The starting design is an antibody Fv that sits against a helix-turn-helix protein from Hyphomicrobiales, at the end of a helix and the loop that follows.

Target: MTTAAQLAQWRDKAGVTPVQMAAAMGISPAIYADLEAGTLPIEPIHGVAAKWALLRIAVETHDGEIAAMDTELLQLVLAASRLIGRLGDTCG

Starting design: VH: EVQLVESGGGLVQPGGSLRLSCAASGFTVYSNKIHWVRQAPGKGLEWVASISHSLGFTSYADSVKGRFTISADTSKNTAYLQMNSLRAEDTAVYYCARADYLDPPRGLYPDYWGQGTLVTVSS VL: DIQMTQSPSSLSASVGDRVTITCRASQSIKNKLAWYQQKPGKAPKLLIYSASSLQSGVPSRFSGSRSGTDFTLTISSLQPEDFATYYCQQLKSLTSTFGQGTKVEIK

Predicted complex (target, then binder):
Amino acid sequence: MTTAAQLAQWRDKAGVTPVQMAAAMGISPAIYADLEAGTLPIEPIHGVAAKWALLRIAVETHDGEIAAMDTELLQLVLAASRLIGRLGDTCG
Amino acid sequence: EVQLVESGGGLVQPGGSLRLSCAASGFTVYSNKIHWVRQAPGKGLEWVASISHSLGFTSYADSVKGRFTISADTSKNTAYLQMNSLRAEDTAVYYCARADYLDPPRGLYPDYWGQGTLVTVSS
Amino acid sequence: DIQMTQSPSSLSASVGDRVTITCRASQSIKNKLAWYQQKPGKAPKLLIYSASSLQSGVPSRFSGSRSGTDFTLTISSLQPEDFATYYCQQLKSLTSTFGQGTKVEIK
């Protein structure tokens, strides 16, 4: 379960502002500020958005370490990459 | 062929506003990063702002934060820099440049630049 | 912000000379540094990306290197067309910054 403290830690380690994190999550800065402050409950959809944001920031900055901060995200990305890499093996 | 053409520069009084355009061809503004970089007469390069439209991501230099807004219109394949509350120190040639950020490692770096458009802020 | 300190601010050299220009980052930027050439009245041209990778179409006399936070652009044998101003740019941070520039004058 993603927590407000986790959001703040990810944002800090990713080197982005709350406004930038909100943009990467696809939510308003006001909503993000309330999530990080703990005044708006964090739902599962917010955790998913935050992991998506880490991936977007990693690509934006060409810094893969940002996407590696969450083990589940890292493992999904690696697995997906292997599956995408096998698209050329579908001859027939 | 990749091209960027800036327009919208001119003479404006302090406190005024201008909107610069960066018309792109040979690539899409949607899937590329656009930078604005300025150069005051006789001075060095200063990064101003960037937009990664497909990722919804904008960044600004501290010197322009709150006064300038970068945006894009994907239907016109054009990026914009809205400049408000202009000051004399904003006088510069403004360049736009693109980076194909989905193509690491080269795509982090601006590789194609426009010719620049002059903005003069003077009483 | 990450500050880029570029030196020298200007230099004069003869055709055939080896020219070295340096940039120092105020903190680690890994290899996320570009070098540009700019001639009067023209837009900057990318020479080197990722600290040491030569951009397509750039002569092999240009090279880049990194030692920690110190970055070097080298022109092994200066040519008349290399009269220009050179800039480094860090792209590690979302708020990018340039060095102050180095004007290279041909004697």
């Amino acid at each position: 379960m993603t927590t407000a403290a986790q959001l703040a830690q990810w944002r800090d380690k990713a080197g982005v502002t709350p406004v930038q994190m909100a943009a990467a999550m696809g939510i308003s800065p006001a909503i993000y500020a309330d999530l990080e402050a703990g005044t708006l409950p964090i739902e599962p959809i917010h955790g998913v958005a935050a992991k998506w944001a880490l991936l977007r920031i990693a690509v934006e900055t060409h810094d893969g370490e940002i996407a590696a901060m969450d083990t589940e995200l890292l493992q999904l990305v690696l697995a997906a990459s292997r599956l995408i890499g096998r698209l050329g093996d579908t001859c027939g | 062929e990749v091209q960027l053409v800036e327009s919208g520069g001119g003479l404006v009084q302090p406190g005024g506003s201008l909107r610069l355009s960066c018309a792109a061809s040979g690539f899409t503004v949607y899937s590329n990063k656009i930078h604005w970089v300025r150069q005051a007469p006789g001075k060095g390069l200063e990064w101003v702002a960037s937009i990664s439209h497909s990722l919804g991501f904008t960044s600004y230099a501290d010197s322009v934060k709150g006064r300038f807004t970068i945006s894009a219109d994907t239907s016109k394949n054009t990026a914009y820099l809205q400049m408000n509350s202009l000051r004399a120190e904003d006088t510069a040639v403004y360049y736009c440049a693109r980076a194909d950020y989905l193509d690491p490692p080269r795509g982090l770096y601006p590789d194609y630049w426009g010719q620049g458009t002059l903005v003069t802020v003077s009483s | 912000d990450i500050q880029m300190t570029q030196s020298p601010s200007s230099l004069s050299a003869s055709v055939g000379d080896r020219v070295t220009i340096t940039c120092r980052a105020s903190q680690s930027i890994k290899n996320k540094l570009a070098w540009y050439q700019q001639k009067p009245g023209k837009a900057p041209k990318l020479l080197i990306y990722s600290a040491s990778s030569l951009q397509s179409g750039v002569p092999s006399r240009f090279s880049g290197s990194r030692s920690g936070t110190d970055f070097t652009l080298t022109i092994s044998s200066l040519q008349p067309e290399d009269f220009a101003t050179y800039y480094c740019q860090q792209l590690k941070s979302l708020t990018s910054t340039f060095g102050q520039g180095t004007k290279v004058e041909i004697k």

Residues are numbered sequentially along each chain. Heavy-chain K33 (CDR-H1) forms a salt bridge with target E60, which also takes a hydrogen bond from S52 and packs against F57, both in CDR-H2. Nearby, heavy-chain L55 rests on target R56, while CDR-H3 gathers around target H62. Light-chain K30, K32 and K92 reach the target's H62 to E65 stretch, and light-chain L94 lies against target E60 and T61.

All structures and effects here are computed, with nothing measured. Each step is compared with the reference, the best design so far.

Is a variant with heavy-chain K33R and L108H going to bind worse? Yes, the prediction is worse. K33 pairs with target E60 and L108 packs against target T61 and H62, but the variant has no reliable pose to compare. Arginine keeps the charge in a bulkier form and histidine adds polarity, so either might disturb the fit.

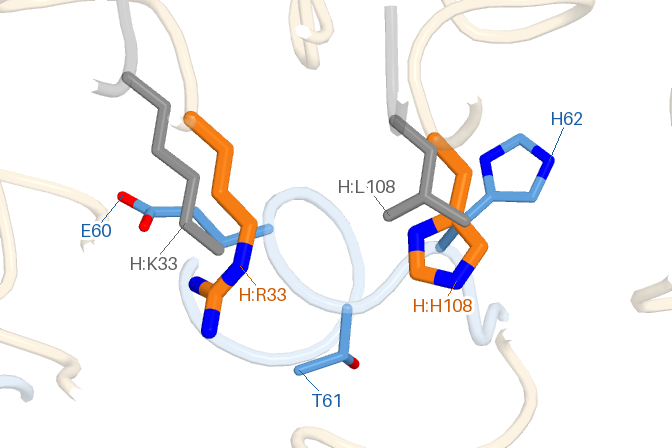
Heavy-chain K33R and L108H near target E60, T61 and H62, with old side chains gray, new ones orange and target residues blue. The close-ups each come from a single predicted structure, whose polar contacts are dashed; the discussion ignores those that don't recur across predictions.

Do heavy-chain D103E and P104S tighten the hold? Seemingly not; the modelled grip stays similar. E103 gains a backbone hydrogen bond to target H62, while S104 gives up proline's packing on that residue. The changes may cancel, and the reference stays.

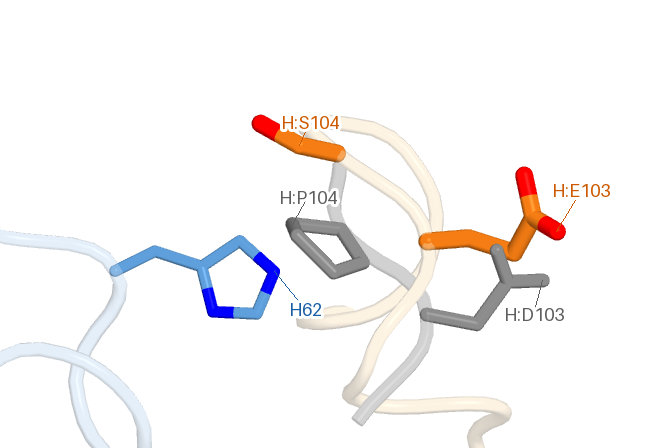
Heavy-chain D103E and P104S beside target H62.

Would ordering heavy-chain S52V with L108V give you a better binder? No, a worse one is expected. Valine lacks the hydroxyl that S52 offers target E60, and it has less reach than L108 toward target T61 and H62. Both explanations are tentative, since the variant cannot be placed with confidence.

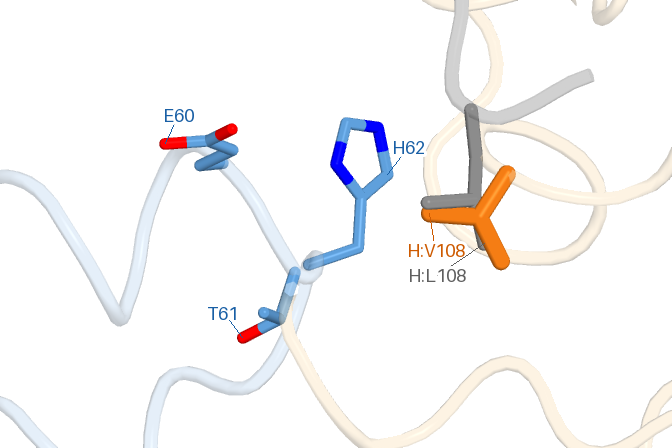
Heavy-chain L108V with target E60, T61 and H62.

True or false: with heavy-chain L55W, the design no longer binds as well as the reference. False; it is predicted to bind better. Leucine packs on target R56 and makes a backbone hydrogen bond to it. Tryptophan loses that bond but spans both R56 and E60, and heavy-chain T58 gains a backbone hydrogen bond to target Q20. The wider coverage plausibly helps, and this becomes the reference.

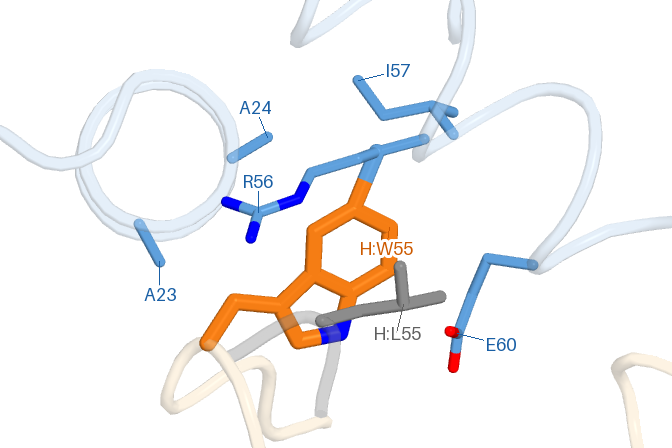
Heavy-chain L55W among target A23, A24, R56, I57 and E60.

Is there any binding benefit from heavy-chain F57V and Y101F? None; the pair is a predicted liability. F101 keeps tyrosine's packing on target V59 and E60 and its backbone bond to H62. V57, however, loses the ring's contact with target Q20 and E60. That makes it the likelier culprit, though neither swap is tested alone.

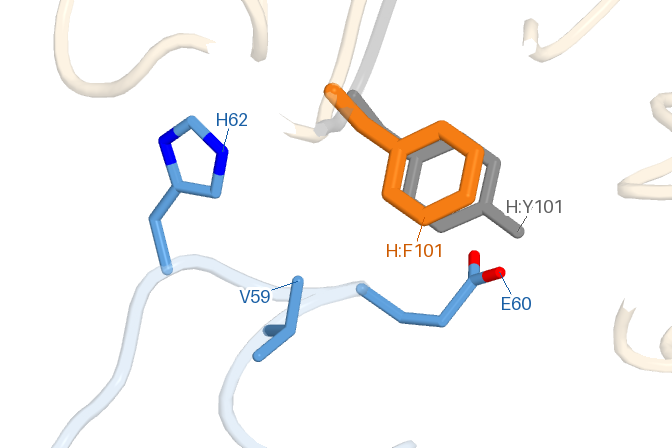
Heavy-chain Y101F with target V59, E60 and H62.

Will heavy-chain K33D and S52H make binding worse? Yes, far worse in the prediction. Aspartate puts a negative charge beside target E60 where a salt bridge had been, and H52 only grazes the glutamate that serine bonded. Repulsion combined with lost polar partners probably explains the drop.

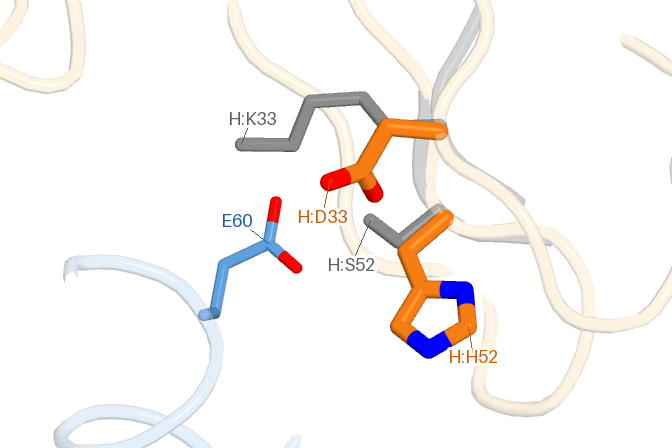
Heavy-chain K33D and S52H around target E60.

Does the design hold more tightly with heavy-chain S52G and light-chain L94E? Seemingly not; its computed grip loosens greatly. Glycine drops the hydrogen bond to target E60, and the charged E94 gives up leucine's packing on target T61. The disturbance spreads: heavy-chain L108 replaces Y101 as a backbone partner of target H62, light-chain K32 stops packing there, and light-chain K92 loses its salt bridge to target D63.

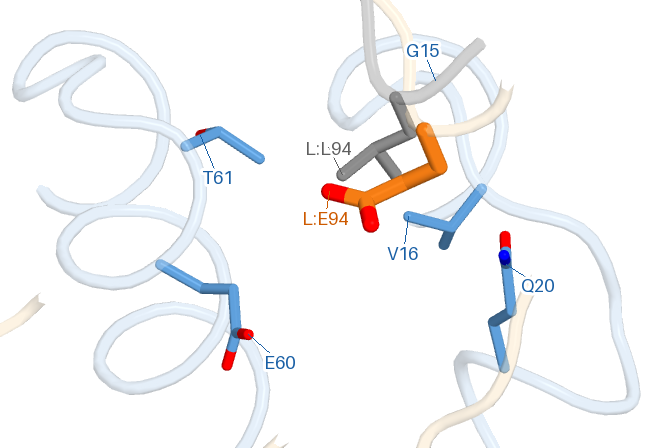
Light-chain L94E near target G15, V16, Q20, E60 and T61.

Would heavy-chain G56I with F57H be a better binder to order? No, it is expected to be worse. G56 skims target A23 and F57 packs on Q20 and E60, but neither replacement keeps a steady contact. Heavy-chain T58 and S59 also lose their hydrogen bonds to target Q20. CDR-H2 appears to loosen more than new contacts elsewhere can offset.

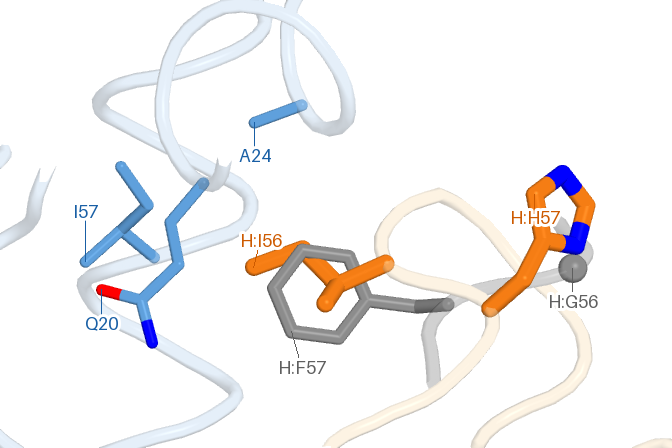
Heavy-chain G56I and F57H near target Q20, A24 and I57, with the old binder laid onto the new pose.

True or false: heavy-chain Y101I and light-chain L94I leave binding weaker than the reference's. False; predicted binding improves. I101 keeps the backbone bond to target H62 and packs on E60 and H62, where tyrosine covered V59 and E60. I94 still rests on target T61. Heavy-chain W55 gains target I57, while S59 loses its bond to target Q20. Nonpolar packing may be better arranged, and both swaps carry forward.

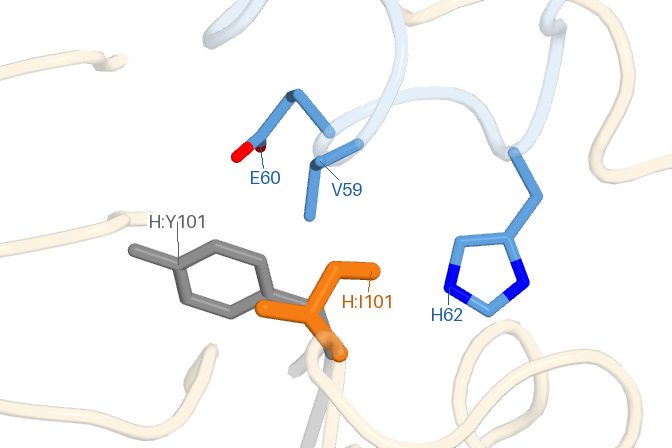
Heavy-chain Y101I with target V59, E60 and H62.

Does binding benefit from heavy-chain W55L and G56A? Yes, there is a predicted benefit, and both swaps join the reference. Tryptophan covers target A24, R56, I57 and E60; the returning leucine covers R56, V59 and E60, while A56 lightly brushes A23, A24 and R56. Heavy-chain S54 gains a backbone bond to target R56, and light-chain K32 bonds to target T61's backbone, although heavy-chain L108 and light-chain I94 stop packing on T61. Since tryptophan helped earlier, the best residue at 55 probably depends on its surroundings.

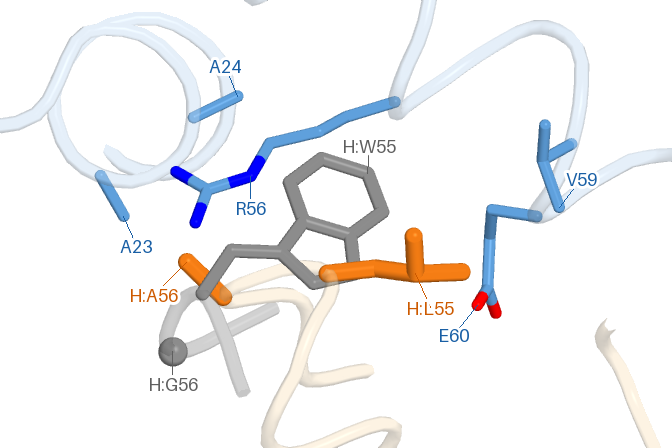
Heavy-chain W55L and G56A near target A23, A24, R56, V59 and E60, with the old binder laid onto the new pose.

Is the variant with heavy-chain K33R and L102V going to bind worse? Yes, it is modelled as far worse, and no dependable pose emerges. L102 only grazes target V59, whereas K33 holds the salt bridge to E60. Both variants containing arginine at 33 fare poorly, suggesting that shape matters alongside charge, though the swap is never isolated.

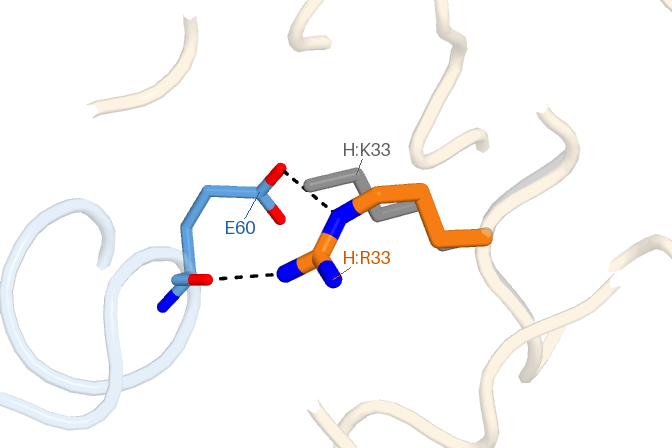
Heavy-chain K33R beside target E60.

Do heavy-chain T58I and P104I give a tighter hold? Seemingly yes, by the prediction, and this is the new reference. Position 58 keeps its bond to target Q20, which uses the backbone and so needs no threonine hydroxyl. I104 packs on target H62 as proline did. These unchanged contacts do not explain the gain.

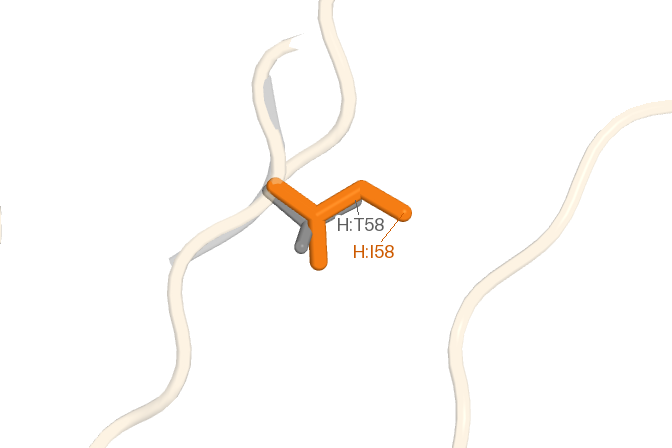
Heavy-chain T58I, with no target residue close enough to be drawn.

Would ordering heavy-chain S59G with G107L get you a better binder? No, expect a far worse one. S59 and G107 make only glancing contact with target Q20 and H62, respectively, yet the variant has no trustworthy pose. Leucine may crowd CDR-H3 or prevent a backbone turn that glycine allows.

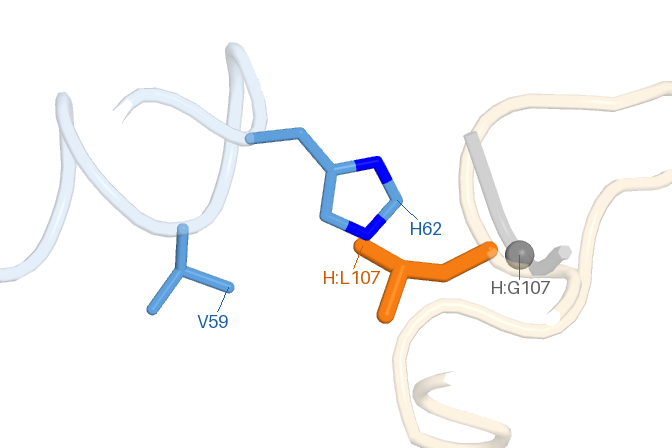
Heavy-chain G107L near target V59 and H62.

True or false: with light-chain K30E and I94H, binding falls below the reference's. False; predicted binding is about equal. E30 gives up the salt bridge to target E65 and sits near the like-charged D63. However, H94 bonds to the backbone of target G15, which isoleucine only brushed, and light-chain K92 regains its salt bridge to target D63. These may compensate, and the reference stands.

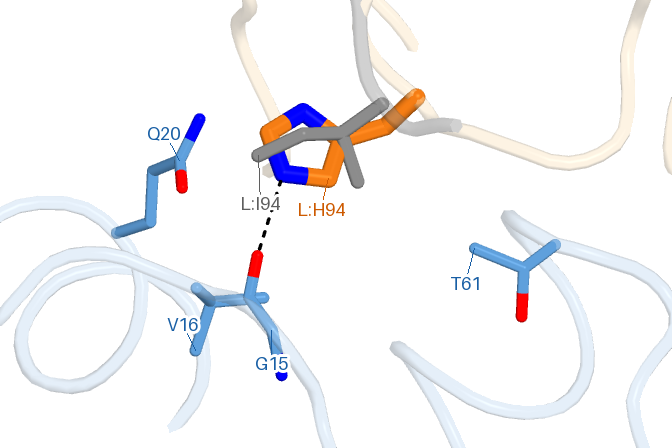
Light-chain I94H with target G15, V16, Q20 and T61.

Is anything gained from heavy-chain S52H and light-chain I94S? No, they are a computed liability. This time H52 keeps the hydrogen bond to target E60 and packs on it too, while S94 retains only a light touch on target Q20. Heavy-chain I101 gains target V59, but L55 and F57 lose packing on target R56 and I57, respectively. Histidine's bulk may displace its CDR-H2 neighbours.

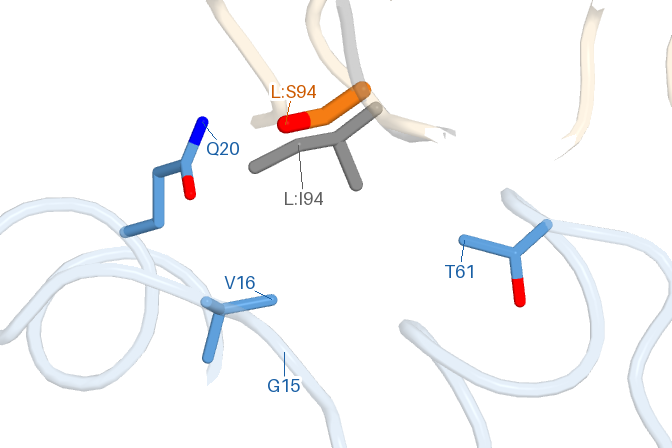
Light-chain I94S near target G15, V16, Q20 and T61.

Will heavy-chain F57I and G107I make the design bind worse? Yes, the prediction is far worse, with no credible pose. In the reference, F57 spans target V16, Q20, I57 and E60, a surface isoleucine may be unable to cover. G107, at the edge of target H62, again gives way to a bulky residue, so either swap could be responsible.

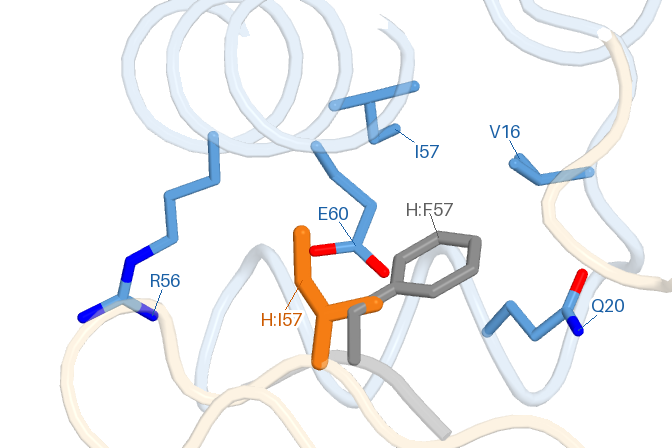
Heavy-chain F57I among target V16, Q20, R56, I57 and E60.

The best design overall carries heavy-chain G56A, T58I, Y101I and P104I with light-chain L94I, and has leucine back at heavy-chain 55. It is predicted to bind far better than the start, with a confidently modelled interface.

Final design: VH: EVQLVESGGGLVQPGGSLRLSCAASGFTVYSNKIHWVRQAPGKGLEWVASISHSLAFISYADSVKGRFTISADTSKNTAYLQMNSLRAEDTAVYYCARADILDIPRGLYPDYWGQGTLVTVSS VL: DIQMTQSPSSLSASVGDRVTITCRASQSIKNKLAWYQQKPGKAPKLLIYSASSLQSGVPSRFSGSRSGTDFTLTISSLQPEDFATYYCQQLKSITSTFGQGTKVEIK

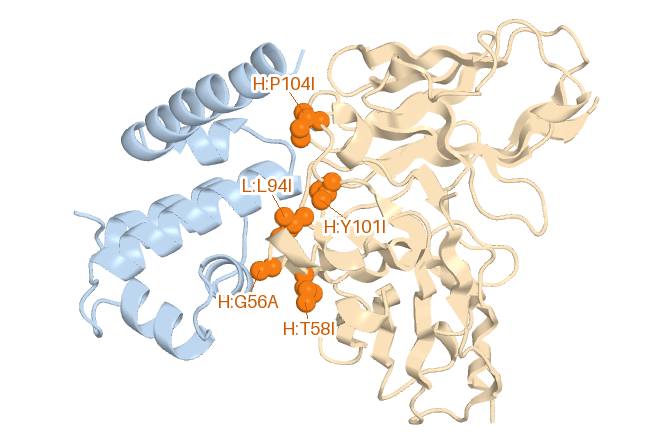
The final complex, with the target pale blue, the binder pale orange and side chains that differ from the start as orange spheres.

For this target, the predictions favor an interface built around E60, met by lysine at heavy-chain 33 and a small hydrogen-bonding serine at 52. They favor phenylalanine at heavy-chain 57 across the target's helices and a nonpolar side chain at 55 against R56, with backbone bonds from heavy-chain 54 and 58 to target R56 and Q20. Target H62 suits nonpolar packing from heavy-chain 104 and 108, a backbone bond from I101, and light-chain K32 alongside. Light-chain 30 and 94 look more adaptable.

Because most swaps come in pairs, the cautions are inferences: avoid negative charge beside target E60, replacing heavy-chain K33 or S52, shrinking heavy-chain F57, trading away heavy-chain L108, or adding bulk at heavy-chain G107.